Editing a nanobody against TusD

The target was TusD, a sulfurtransferase complex subunit from Thalassotalea.

Target sequence: MKTIAVMITSSPLSNLTATSIALVEQLAARYDTEVIGVFFYQEGALNASASTAIPADEYQTIKQWQTLHQAHSIPLHLCITAAEKRGLSDDWQDSTNILPEFTVSGLGEFVSLYSAADQVIQL

Starting nanobody (VHH) sequence: EVQLVESGGGVVQPGGSLRLSCVASRILVSLNTMAWYRQTPGNQRDWLATIQPNGILKYADSVKGRFTVSRDNAKNTVYLQMNSLRPEDTALYYCRDLHYNYWGQGTLVTVSS

The site centred on the target strand carrying T33 and E34, and included loop residues M1, R30, Y31, I36, S73 and P75, strand residue H77, and helical residues L113 and A116. Numbering runs sequentially along each chain, without an antibody scheme. All structures were computer models, and all effects on binding were predicted from them rather than measured.

In the starting binder's CDR2, Q52 hydrogen-bonded to target E34, while K58 formed a salt bridge with it and bonded to the nearby backbone. Binder T33 in CDR1 and L98 in CDR3 also rested against that glutamate. Further along CDR3, H99 met target I36 and P75, Y100 met target H77 and L113, and N101 met target A116. This design was the first baseline, the best design so far against which a candidate was compared.

Candidate 1. Carrying T50R, Q52R and K58T in CDR2, the binder was predicted to interact more strongly than the baseline. Both arginines formed salt bridges with target E34 and hydrogen bonds to the target backbone, R50 at Y31 and T33, and R52 at A28, R30 and T33. Binder T58 kept only its packing against target Y31, Y59 lost its backbone bond to that residue, and binder T33 gained a hydrogen bond to E34. Arginine can pair with an acid while donating to carbonyls, which plausibly suited this site, although no edit was tested alone. All three were carried forward.

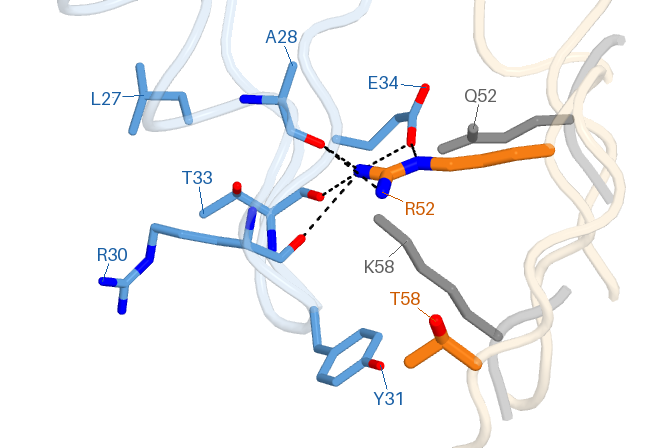
Q52R and K58T beside target A28, R30, Y31, T33 and E34, with old side chains gray, new ones orange and target residues blue. Dashes in these pictures mark polar contacts in a single prediction; the description keeps to bonds found in a majority of the models.

Candidate 2. With T33I in CDR1 and R50S and P53A in CDR2, the predicted interaction suffered badly. The binder could not be placed reliably, so its new contacts were unknown. Isoleucine lacked the hydroxyl that had bonded to target E34, serine could not replace the R50 salt bridge, and alanine offered less surface than proline to target S73. Any of these could have contributed.

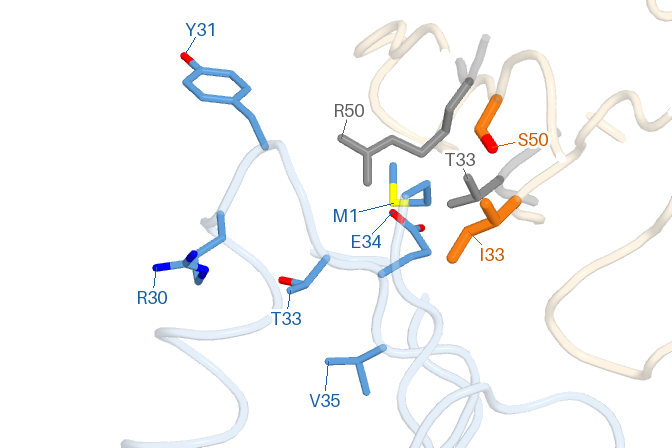
R50S and T33I beside target Y31, T33 and E34.

Candidate 3. After R96F, L98I and Y100G in CDR3, computed binding was far worse than the baseline's. I98 still lay against target E34 and also reached I36, but F96 lost the arginine's faint contact with target T3 and A116. Glycine gave up the tyrosine's packing against target P75 and H77, and binder N101 left A116. Removing a ring and loosening the loop may have mattered, though the edits could not be separated.

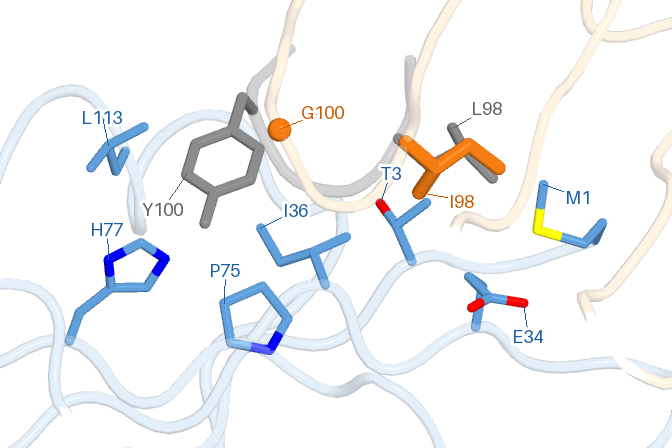
L98I and Y100G beside target E34, I36, P75 and H77.

Candidate 4. Carrying L98F alone, the binder formed a much weaker predicted interaction than the baseline. Leucine had rested against target E34, whereas the variant had no dependable placement. A broad, rigid ring may have been hard to accommodate beside a glutamate already surrounded by binder side chains.

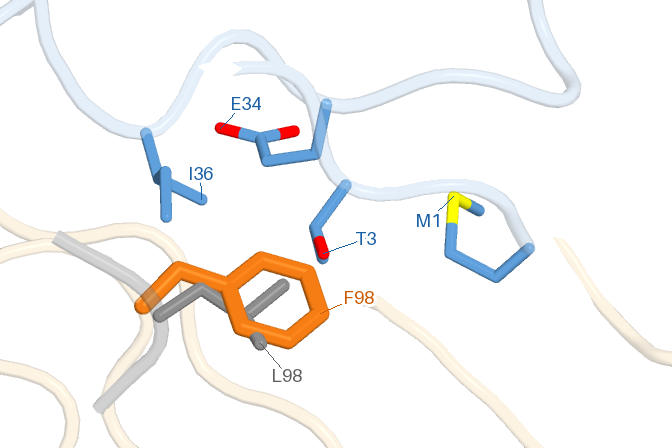
L98F beside target M1, T3, E34 and I36.

Candidate 5. With H99Y in CDR3, the modelled interaction suffered heavily. Tyrosine preserved the packing against target I36 and P75 and the bond to the S73 backbone, but merely leaned on target E34, where histidine had made a hydrogen bond. Binder Y100 also lost target H77, while R50 gained contact with target M1. The compact histidine ring, with its two nitrogens, seemed better shaped to bridge E34 and S73.

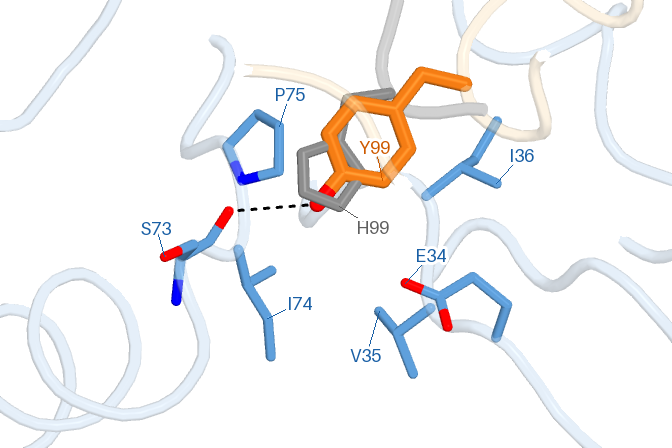
H99Y beside target E34, I36, S73 and P75.

Candidate 6. After R50T, R52K and H99Y, predicted binding fell far below the baseline's, and no trustworthy complex emerged. Threonine removed a charge facing target E34, while lysine kept its charge but lacked arginine's spread of donors for the target backbone. Since H99Y had been costly alone, the share due to the CDR2 edits remained unclear.

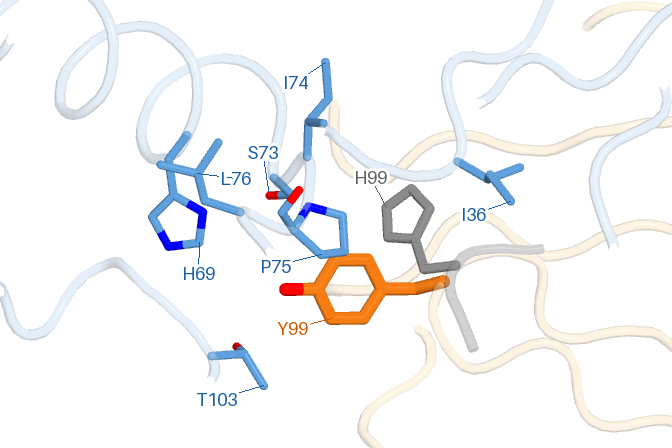
H99Y, with the variant laid onto the earlier design's pose, beside target I36, S73 and P75.

Candidate 7. Carrying L98M in CDR3, the binder was predicted to hold the target more strongly than the baseline did. Methionine lay against target E34 just as leucine had, and binder R50 gained packing against target M1. These small differences explained little, but an unbranched, flexible side chain may have settled more easily into the crowded space. L98M joined the baseline.

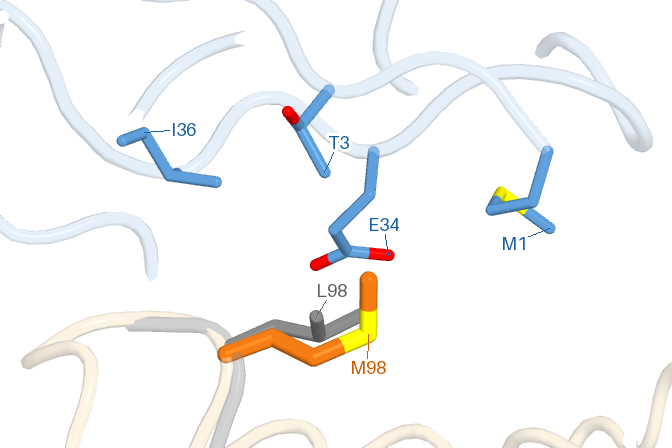
L98M beside target M1, T3, E34 and I36.

Candidate 8. With T58K, H99Y and Y100F, the computed interaction suffered greatly, and the binder's position became uncertain. Lysine returned where threonine had touched target M1 and Y31, possibly crowding positive charge near binder R50 and R52. Phenylalanine removed the hydroxyl from the ring that had met target P75 and H77. Neither edit could be judged apart from the already unfavorable H99Y.

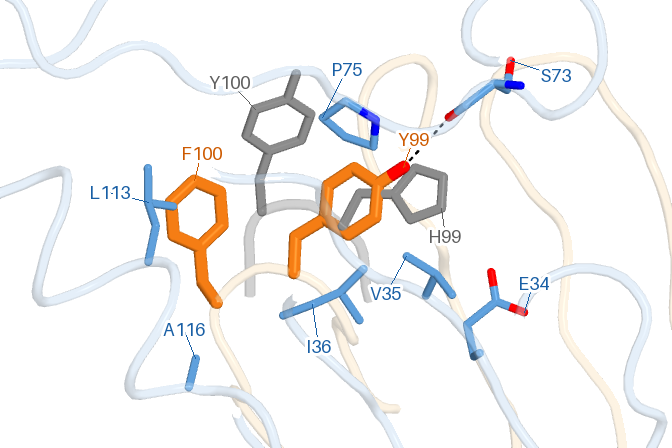
H99Y and Y100F beside target E34, I36, S73, P75 and L113.

Candidate 9. After Y100I in CDR3, modelled binding was worse than the baseline's. Tyrosine had covered target P75 and H77, whereas isoleucine only grazed target A116. Binder N54 gained hydrogen bonds with the target's A71 backbone and S73, and M98 reached target M1. These gains apparently did not make up for a flat ring lying against proline and histidine.

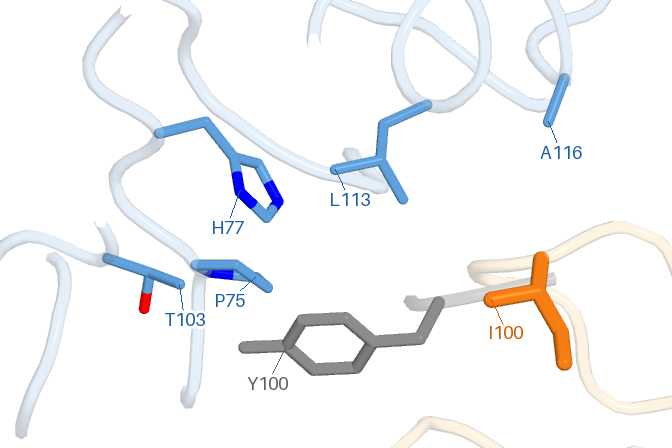
Y100I beside target P75, H77 and A116.

Candidate 10. Carrying R96K at the base of CDR3, the binder formed a weaker predicted interaction than the baseline. Arginine had only brushed target T3 and A116, and lysine made no lasting contact despite keeping the charge. So small a loss hardly explained the result; the arginine may have helped support the loop.

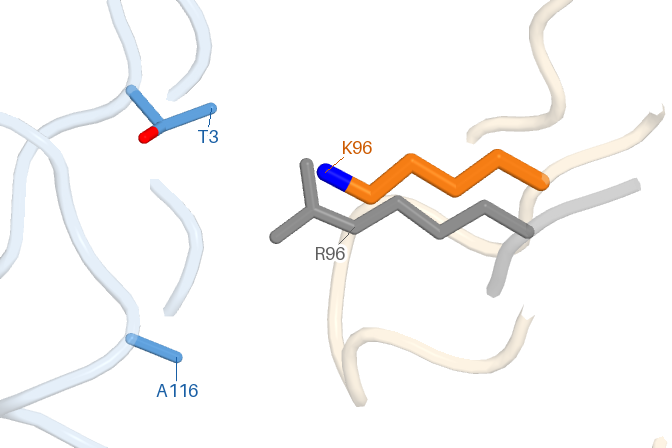
R96K beside target T3 and A116.

Candidate 11. With L31I in CDR1, the predicted interaction was essentially unaffected. Both side chains only skimmed target S73, consistent with an exchange of similar hydrophobic residues at the rim of the interface. The baseline kept L31.

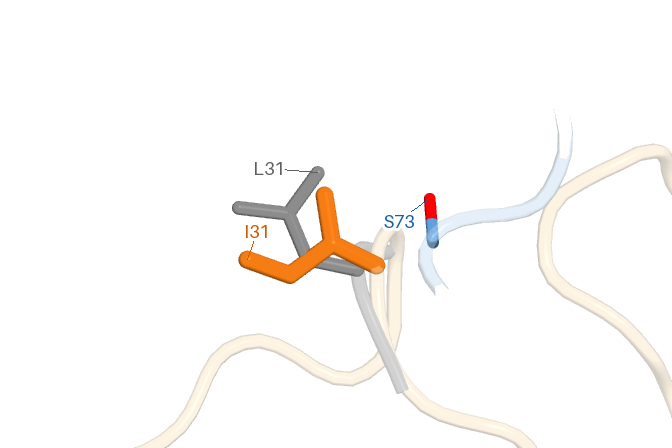
L31I beside target S73.

Candidate 12. After T33K, R50Y and P53E, expected binding was much worse than the baseline's, with no reliable bound arrangement. Binder T33 and R50 had both bonded to target E34, and P53 had rested against target S73. Losing the arginine's salt bridge, fitting a long lysine into a threonine's space, or replacing proline with an acid could each have disrupted the fit.

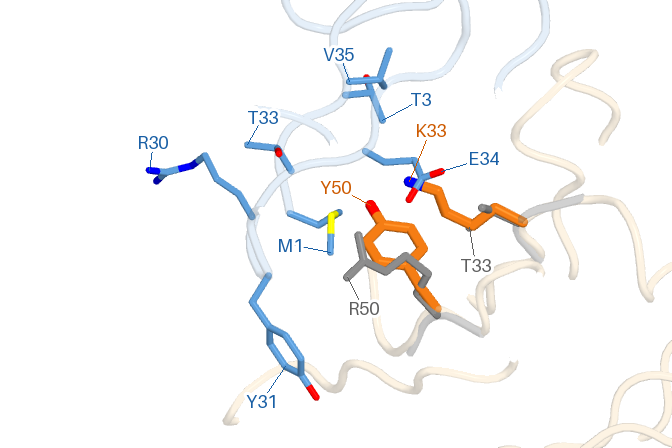
R50Y and T33K, with the variant laid onto the earlier design's pose, beside target M1, Y31, T33 and E34.

Candidate 13. Carrying H99E, the binder was predicted to interact far more weakly than the baseline, and its placement was unresolved. Histidine had bonded to target E34 and the S73 backbone while resting on I36 and P75. Glutamate probably repelled E34 and suited those nonpolar neighbours poorly. Together with H99Y, this suggested that both shape and hydrogen bonding mattered here.

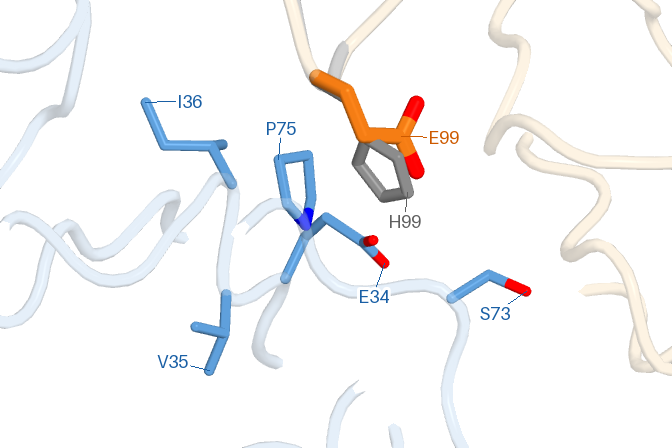
H99E, with the variant laid onto the earlier design's pose, beside target E34, I36, S73 and P75.

Candidate 14. With L31F, Y100E and N101L, the modelled interaction suffered severely. F31 remained in marginal contact with target S73, and L101 kept target A116 while adding I36. E100, however, lost the tyrosine's contacts with target P75 and H77 and scarcely reached L113. That loss echoed Y100I and was a plausible cause, though it was not isolated here.

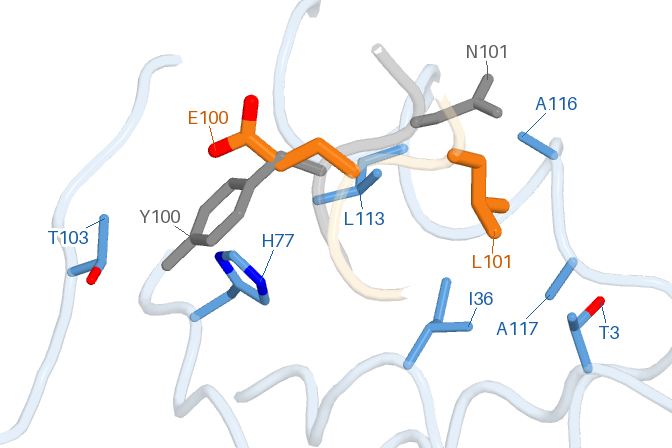
N101L and Y100E beside target I36, H77, L113 and A116.

Candidate 15. After L31T, M98Y and N101V, computed binding was far poorer than the baseline's, and the complex was too uncertain to read. Binder L31 had been peripheral, M98 had lain against target E34, and N101 against target A116. A ring at position 98 recalled L98F and may have caused similar crowding, but the other edits could also have contributed.

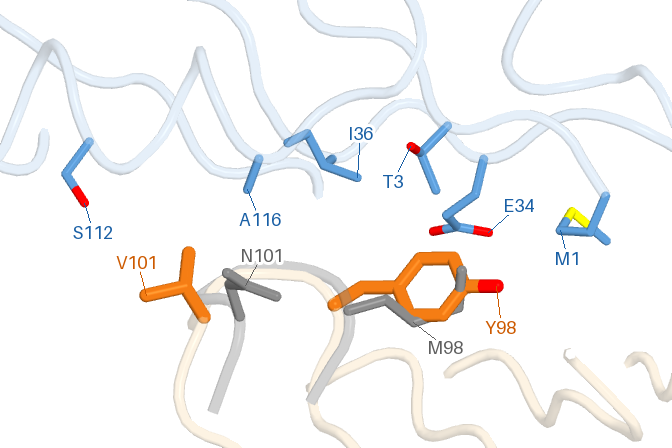
M98Y and N101V, with the variant laid onto the earlier design's pose, beside target E34, I36 and A116.

Candidate 16. Carrying R50K, M98G and Y100D, the binder formed a far weaker predicted interaction than the baseline and found no convincing position. Lysine offered fewer donors where arginine had linked target E34 to the backbone of Y31 and T33. Glycine removed the side chain resting on E34, and aspartate replaced the ring at target P75 and H77. Several supports were probably lost together.

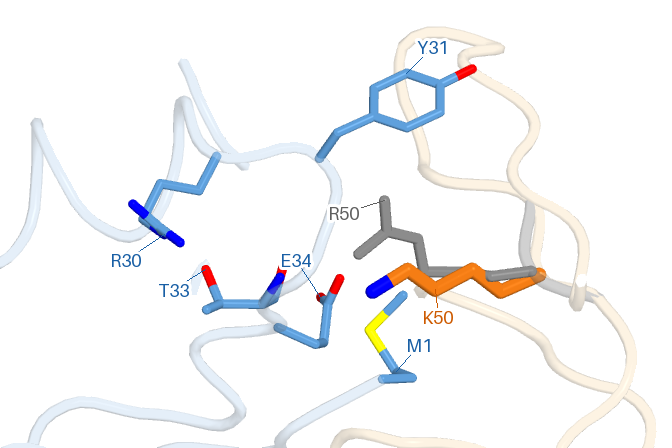
R50K, with the variant laid onto the earlier design's pose, beside target M1, Y31, T33 and E34.

The best design overall was candidate 7, which carried T50R, Q52R, K58T and L98M. It was predicted to bind better than the starting nanobody, and its interface was modelled with confidence.

Final sequence: EVQLVESGGGVVQPGGSLRLSCVASRILVSLNTMAWYRQTPGNQRDWLARIRPNGILTYADSVKGRFTVSRDNAKNTVYLQMNSLRPEDTALYYCRDMHYNYWGQGTLVTVSS

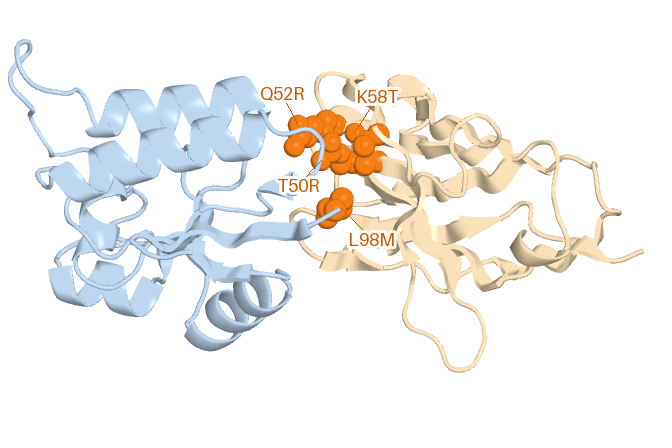
The whole final complex, with the target pale blue, the binder pale orange and the side chains that differ from the start as orange spheres.

The predictions favored a binder that surrounded target E34 and bonded to the neighbouring backbone. On the binder, this meant arginines at 50 and 52 for salt bridges and backbone hydrogen bonds, accompanied by threonine at 58 against target M1 and Y31, although these three were gained only as a set. Threonine at binder position 33 added a hydrogen bond to the glutamate.

In CDR3, the predictions favored flexible methionine at 98, histidine at 99 to bridge target E34 and S73, and tyrosine at 100 to cover target P75 and H77. Arginine was preferred to lysine at 96, while position 31 in CDR1 accepted leucine or isoleucine. Single edits argued against phenylalanine at 98, tyrosine or glutamate at 99, and isoleucine at 100. With less certainty, combined edits also argued against replacing R50 or putting glycine or an acid at 100.